How can a small protein grip a surface that mixes strand backbone, which needs hydrogen-bond partners, with greasy side chains, which need cover, and acidic loops, which are at home in water? That was the problem posed by this site on a putative transcriptional regulator from an unclassified Acidovorax. Every structure and every change in binding described here was computed, and none was measured.

The target sequence was: MGDGADVLHDDVVIGYISLSREWVTRRLKITRHEDLRFIHGYGDSMSDTFEDGDILLVNSGARDPSQADGVYVLEAGHRVFIKRVTERFDGSFEVSSDNPKVKMVDILDGNSQIEVRGRVVWVWKGKKL

The starting minibinder, 73 residues long, was: SKAYQSVKEVDGDIRIFMINLDSKKALDIADTPPDEDGNVHPNEEYRKMSKKERIEDLKKHDPELYELLKKLQ

A model of the two together, with the target as the first chain:
Amino acid sequence: MGDGADVLHDDVVIGYISLSREWVTRRLKITRHEDLRFIHGYGDSMSDTFEDGDILLVNSGARDPSQADGVYVLEAGHRVFIKRVTERFDGSFEVSSDNPKVKMVDILDGNSQIEVRGRVVWVWKGKKL
Amino acid sequence: SKAYQSVKEVDGDIRIFMINLDSKKALDIADTPPDEDGNVHPNEEYRKMSKKERIEDLKKHDPELYELLKKLQ
Repeated sequence: MGDGADVLHDDVVIGYISLSREWVTRRLKITRHEDLRFIHGYGDSMSDTFEDGDILLVNSGARDPSQADGVYVLEAGHRVFIKRVTERFDGSFEVSSDNPKVKMVDILDGNSQIEVRGRVVWVWKGKKL
Repeated sequence: SKAYQSVKEVDGDIRIFMINLDSKKALDIADTPPDEDGNVHPNEEYRKMSKKERIEDLKKHDPELYELLKKLQ
């Protein structure tokens, strides 16, 4: 009966990413490995940094953009965005898209209702076959 | 979106398992695990694994995530 209980729905996708412990610790400077997540890129606003469907490695413990400029996962209400965040000299944060065709730049300040969920630290370029 | 992840150490490597219950949006990442430098390479042995074999691999290395998958179906 236990073996029969192991039959799973055919639509489920199962996968993993395997990373060298030394690479994560020394190259990415990430010591809390349980904070690592990966997500799919979506849309084209961050082209050519990543494209729709690319795999992004996220450090969910890196939630303070004043510590590092970079690409962040941002949550506004029920929507999630992946954008470049750069600290301005006045202490506010510029939120921009890497795609030069996307010209809108937003400012993140203390009045914003935006939650920083983590920093994108690596991109694997995927191909649809 | 119904994607769940768990981080395990397997054979000295950090393995980030994912199960995704929304097959329309799923990306099969098992084909190209990164090496020590983070470079993605084809893994021909893993690419040949059936879904059943991948399920058994999950059950072996991350039984807690496997049990969650069973409960969510």

In the starting model, the binder's second strand paired with the target strand running from V13 to L19, while its helices lay against the target loop around L8.

The first candidate, I19R, was predicted to bind worse than the start. The isoleucine, on the binder's second strand, had only grazed target V13 and I14, and the arginine version could not be placed reliably. A long, charged side chain may have suited this nonpolar spot poorly.

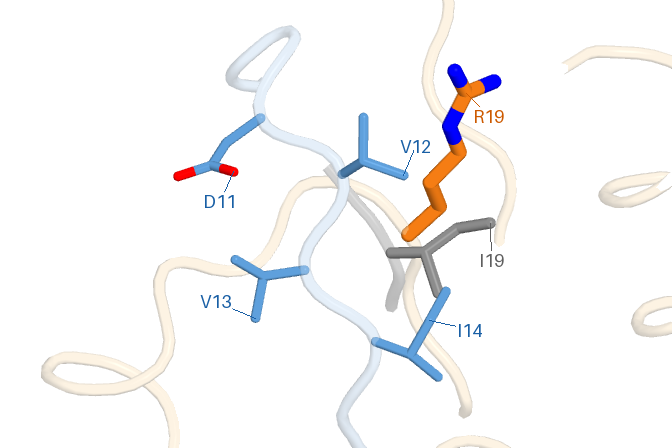
I19R is shown beside target D11 to I14, with the old side chain gray, the new one orange and target residues blue. Only one of the repeated predictions is pictured each time, with dashes for its possible hydrogen bonds; some don't hold up in repeat predictions, and the text doesn't count them.

L69D also weakened predicted binding. The leucine, on the binder's third helix, had rested against target L8 and V12, whereas aspartate left no trustworthy model of the complex. Putting a carboxylate against those hydrocarbon side chains was the likely cost.

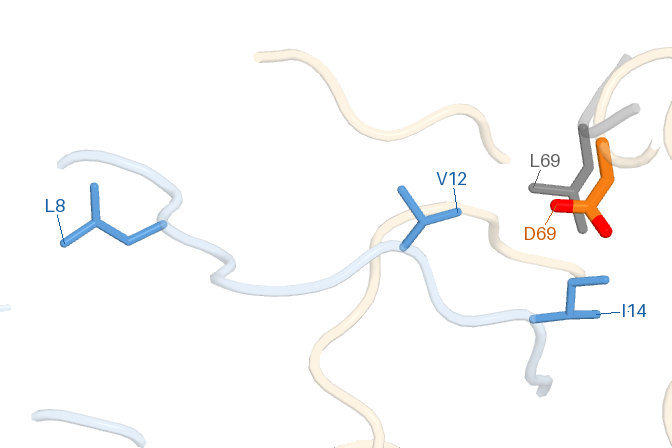
L69D is shown with target L8, V12 and I14.

With G38F, the design was predicted to bind about as well as before. The fourth-strand glycine had scarcely reached target W23 and W122, and phenylalanine settled against W122 and W124. The added aromatic contact brought no net benefit.

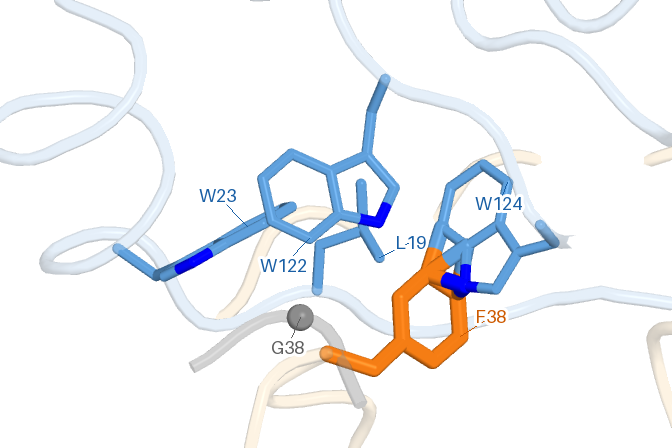
G38F appears beside target L19, W23, W122 and W124.

K25R left predicted binding essentially unchanged, so the start remained the current lead. The loop lysine had only brushed target H40, and arginine found no lasting partner.

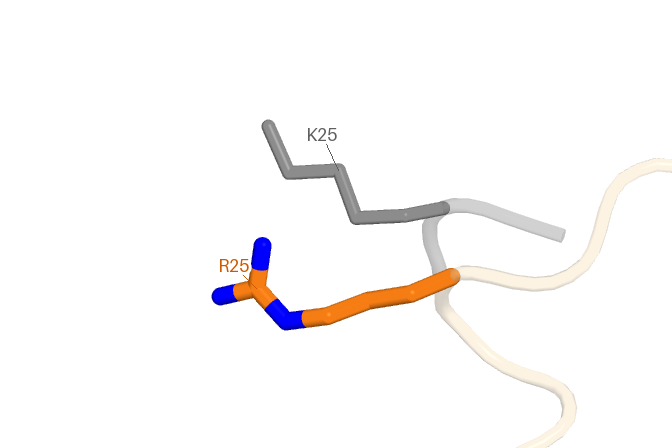
K25R is shown with no target residue close enough to draw.

P34V was predicted to bind better and became the current lead. Proline, on the binder's third strand, had lain against target L19 and W124. Valine kept both, added W23, and formed backbone hydrogen bonds with target S18 and S20. Proline has no amide hydrogen to donate, while valine has one and favors extended backbone, so improved strand pairing was a plausible cause.

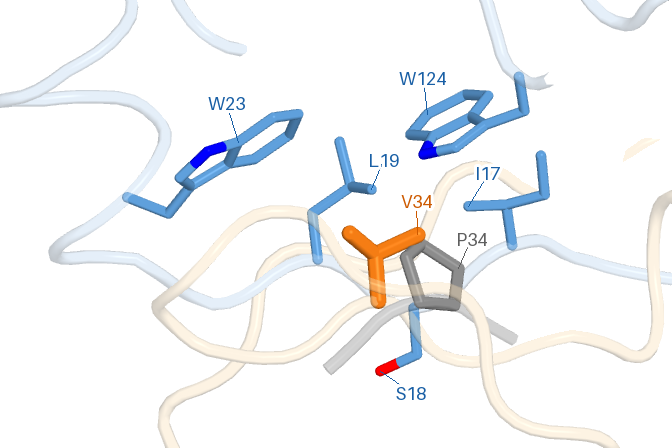
P34V is shown among target I17, S18, L19, W23 and W124.

On that background, E36Q made no appreciable difference to predicted binding. The binder's loop glutamate had sat near the like charge of target E22, and glutamine only skimmed S20, E22 and W23. Any repulsion it relieved was apparently minor, and glutamate stayed.

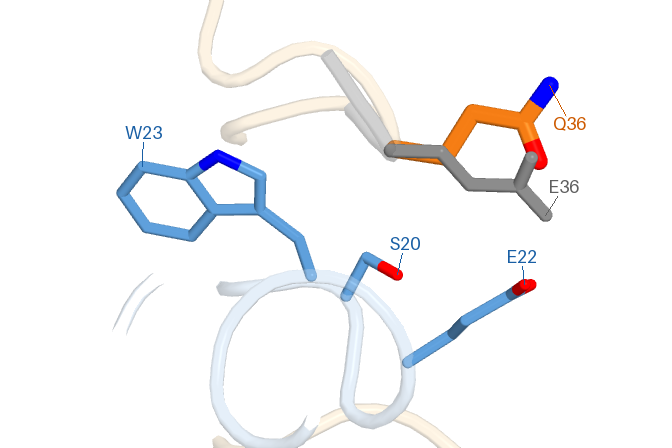
E36Q appears near target S20, E22 and W23.

P33Y was predicted to bind far better, and it joined V34 in the current lead. Proline had hardly met target S18, whereas tyrosine leaned against it. Elsewhere, binder G12 gained a backbone hydrogen bond to target R21, and binder I16 and M18 closed onto target I17, although some other packing was lost. The local contact seemed small for so large an effect. Removing proline may have helped the strands seat together, but this candidate could not separate that from adding the ring.

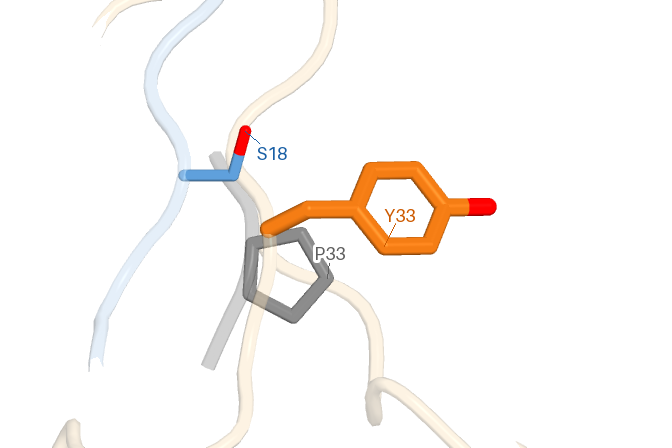
P33Y is shown next to target S18.

Q5W was predicted to bind worse than this new lead. Glutamine, on the binder's first strand, had both touched target F38 and hydrogen-bonded to its backbone. Tryptophan lay against target R37 instead, and binder I29 lost F38 too. Bulk seemed a poor substitute for a well-placed amide.

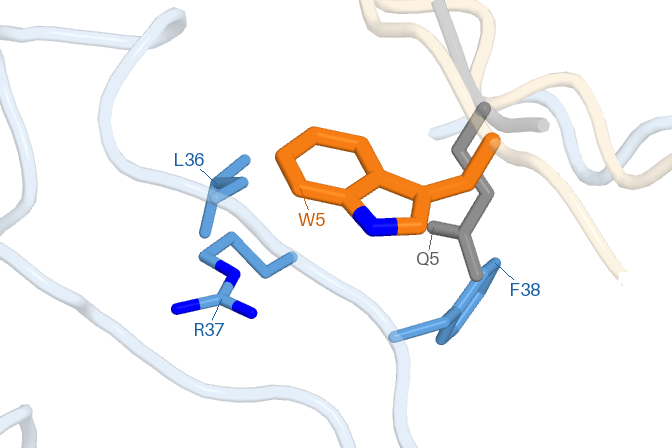
Q5W appears with target L36, R37 and F38.

For G12I, predicted binding was far worse. The loop glycine's backbone had hydrogen-bonded to target R21, which isoleucine hardly reached. Glycine can adopt backbone angles that a branched residue resists, so the turn may have been strained. A new salt bridge between binder K25 and target D54 did not rescue it.

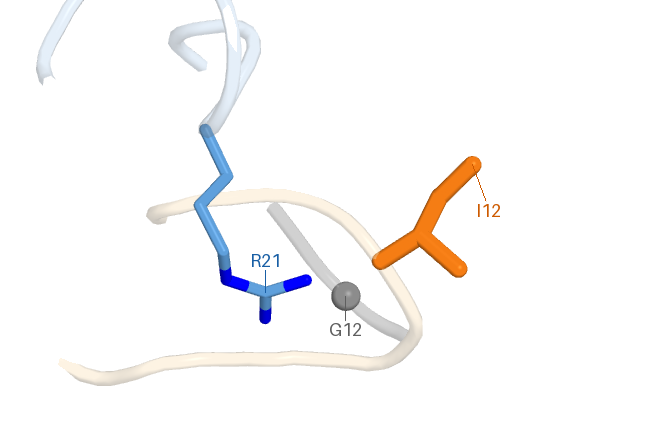
G12I is shown beside target R21.

T32G came out level with the current lead in predicted binding and was not kept. Threonine and glycine paired with target S18 in the same backbone-to-backbone way, suggesting that the main chain did the work here.

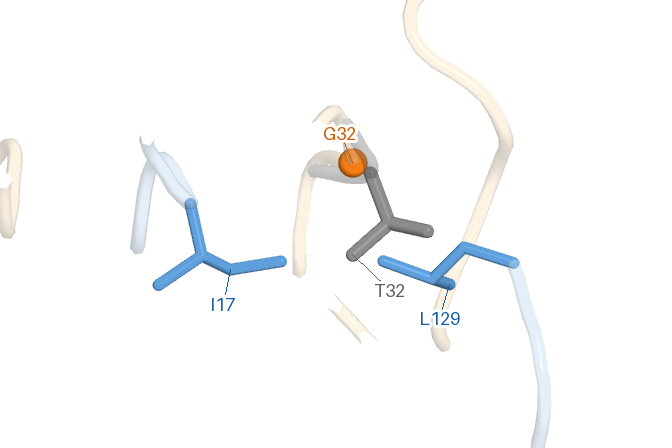
T32G appears with target I17 and L129.

The I19Y candidate was predicted to bind worse. In the current lead, the isoleucine rested on target I14. Tyrosine did too, but binder I16 lost its contact with target I17. The position may have preferred a compact, branched side chain that supported the paired strand.

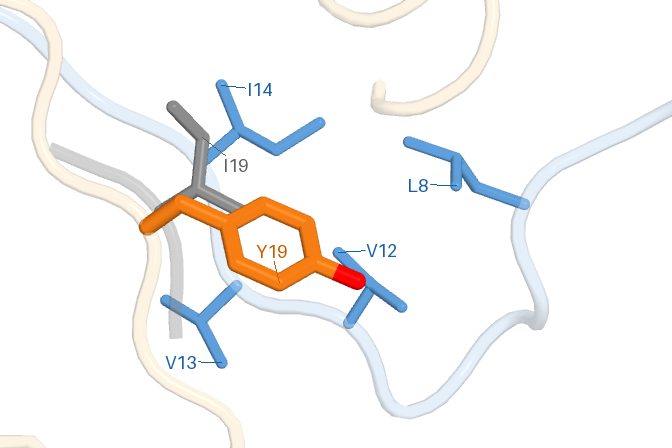
I19Y is shown with target L8, V12, V13 and I14.

G38M lowered predicted binding. Where glycine had just brushed target W23, methionine reached W23, R27 and W122, but other interactions disappeared, including the hydrogen bond from binder G12 to target R21. Phenylalanine had been tolerated in the starting design, so size alone was an unlikely explanation. The losses elsewhere may have mattered more.

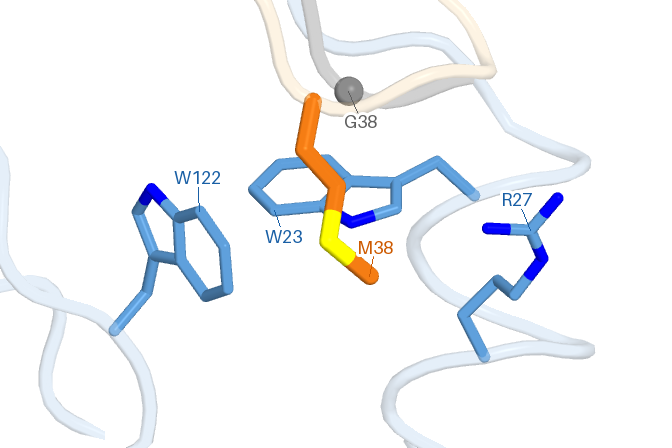
G38M appears among target W23, R27 and W122.

D28G was predicted to bind much as the current lead did. The loop aspartate had made only glancing contact with target I55, and glycine made no consistent contact, so there was probably little to lose.

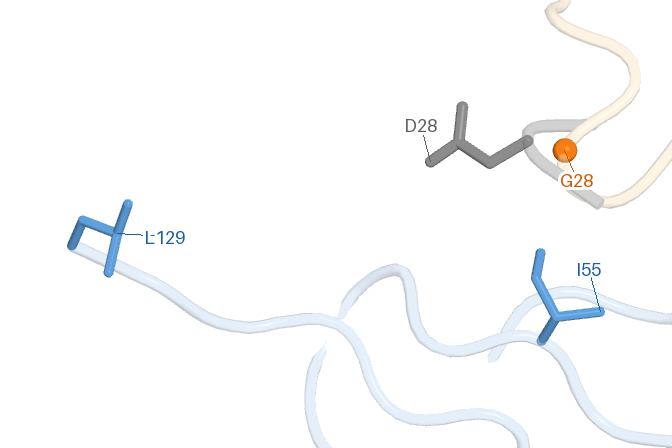
D28G is shown near target I55 and L129.

Predicted binding also held steady with D35P. Both aspartate and proline stayed at the fringe of target S20 and W23. The binder's third strand could evidently accommodate proline here, so its cost appeared to depend on the exact position.

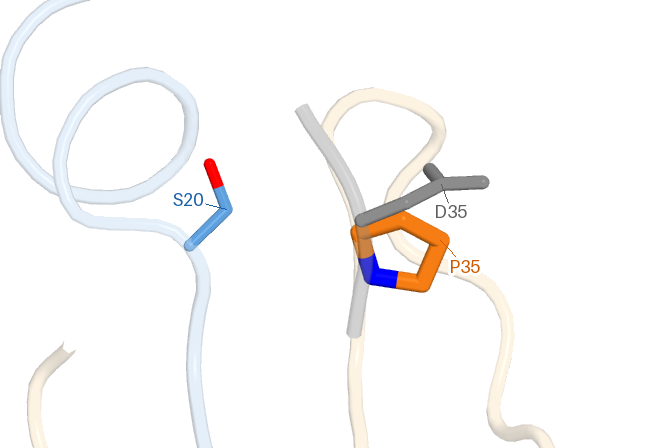
D35P appears beside target S20.

At the same position, D35Y was predicted to bind worse. Tyrosine engaged target S20 and W23 no more than aspartate had, so the local contacts did not explain the result. Hydrogen bonds lost from binder G12 to target R21, and from binder D31 to target Y16, may have contributed.

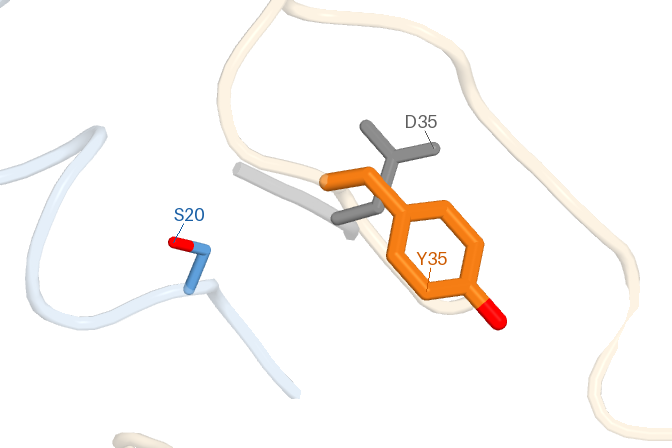
D35Y is shown beside target S20.

D28Y produced no real shift in predicted binding. Tyrosine made fuller contact with target I55 than aspartate had, while neighboring binder I29 lost target F38. Taken with the glycine replacement, this suggested a position indifferent to size.

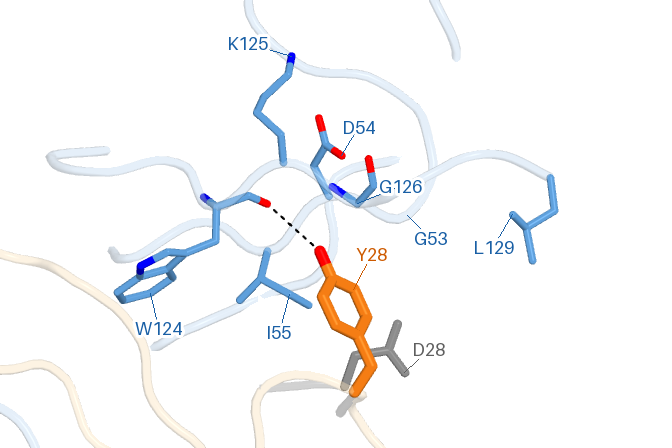
D28Y appears with target residues including D54, I55, W124 and L129.

R15I was predicted to bind about equally well, and arginine stayed. On the binder's second strand, it had both lain against target Y16 and hydrogen-bonded to it. Isoleucine gave up the bond but touched Y16 and S18, seemingly an even trade.

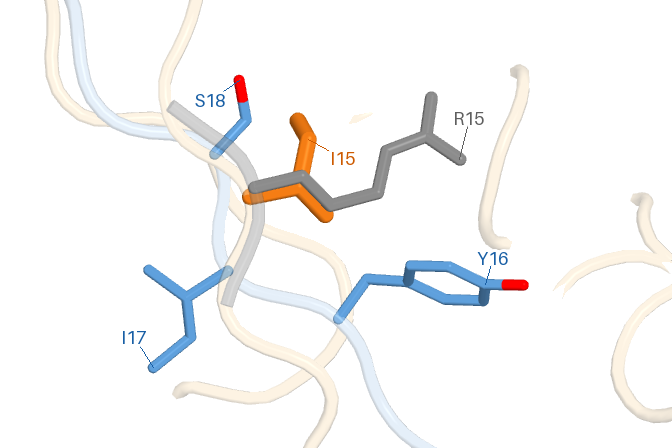
R15I is shown with target Y16, I17 and S18.

With I19K, the design was predicted to bind worse. Lysine kept isoleucine's contact with target I14 and added V12, but binder R15 lost its hydrogen bond to target Y16, and binder I16 lost its packing against target I17. Arginine, tyrosine and lysine had all fallen short, consistent with a preference for a compact, branched hydrocarbon.

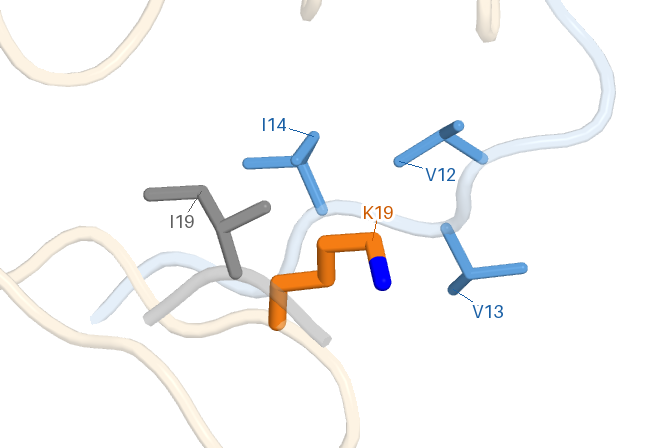
I19K appears beside target V12, V13 and I14.

S23K was predicted to bind better and was carried into the current lead. The loop serine had rested on target D11 and paired with its backbone. Lysine preserved both interactions and added a hydrogen bond to the backbone of target D10. Its reach and positive charge plausibly suited this acidic loop, although no salt bridge appeared.

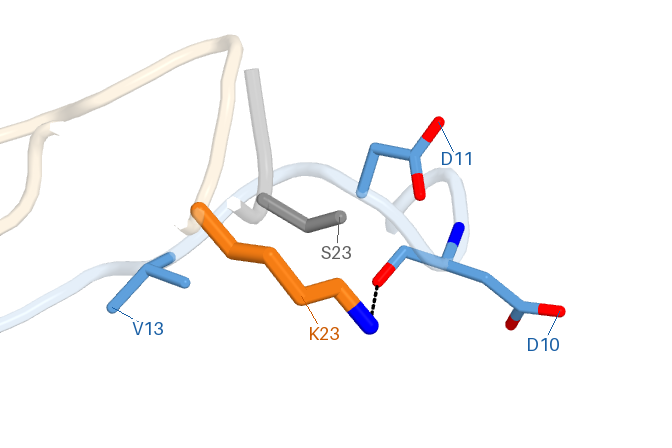
S23K is shown with target D10, D11 and V13.

The best design overall was therefore S23K/P33Y/P34V, which had a confidently modelled interface and was predicted to bind far better than the start.

Its sequence was: SKAYQSVKEVDGDIRIFMINLDKKKALDIADTYVDEDGNVHPNEEYRKMSKKERIEDLKKHDPELYELLKKLQ

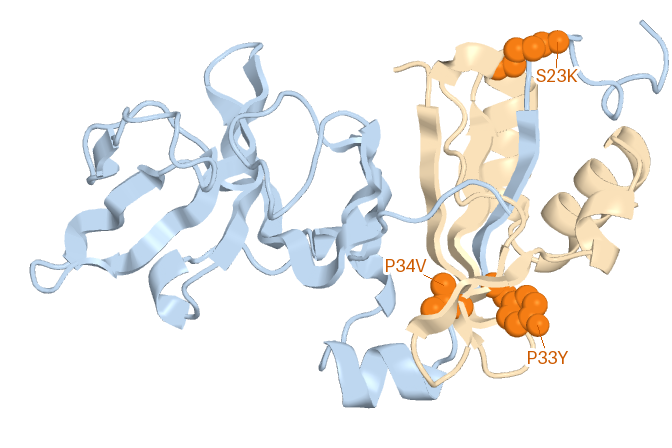
The whole final complex is shown with the target pale blue, the binder pale orange and the side chains that differ from the start as orange spheres.

What the predictions favored was backbone pairing supported by nonpolar packing. Binder I14, I16, M18 and N20 paired with target L19, I17, G15 and V13, while binder D31, T32 and V34 paired with target Y16, S18 and S20. Hydrophobic side chains at binder positions 16, 18, 27 and 29 covered target F38, and binder V40 met target W122 and W124, although no replacement tested those positions.

Among the binder positions tested, the predictions favored strand-friendly tyrosine and valine over proline at 33 and 34, and lysine at 23 beside the acidic loop. They also favored keeping a hydrogen-bonding glutamine at 5, glycine at 12, isoleucine at 19 and a nonpolar leucine at 69. They argued against bulk at 5 or 12, positive charge or tyrosine at 19, an acid at 69, tyrosine at 35 and methionine at 38. Positions 15, 25, 28, 32 and 36 tolerated the replacements tried, and extra side-chain contact alone was no guarantee of better predicted binding.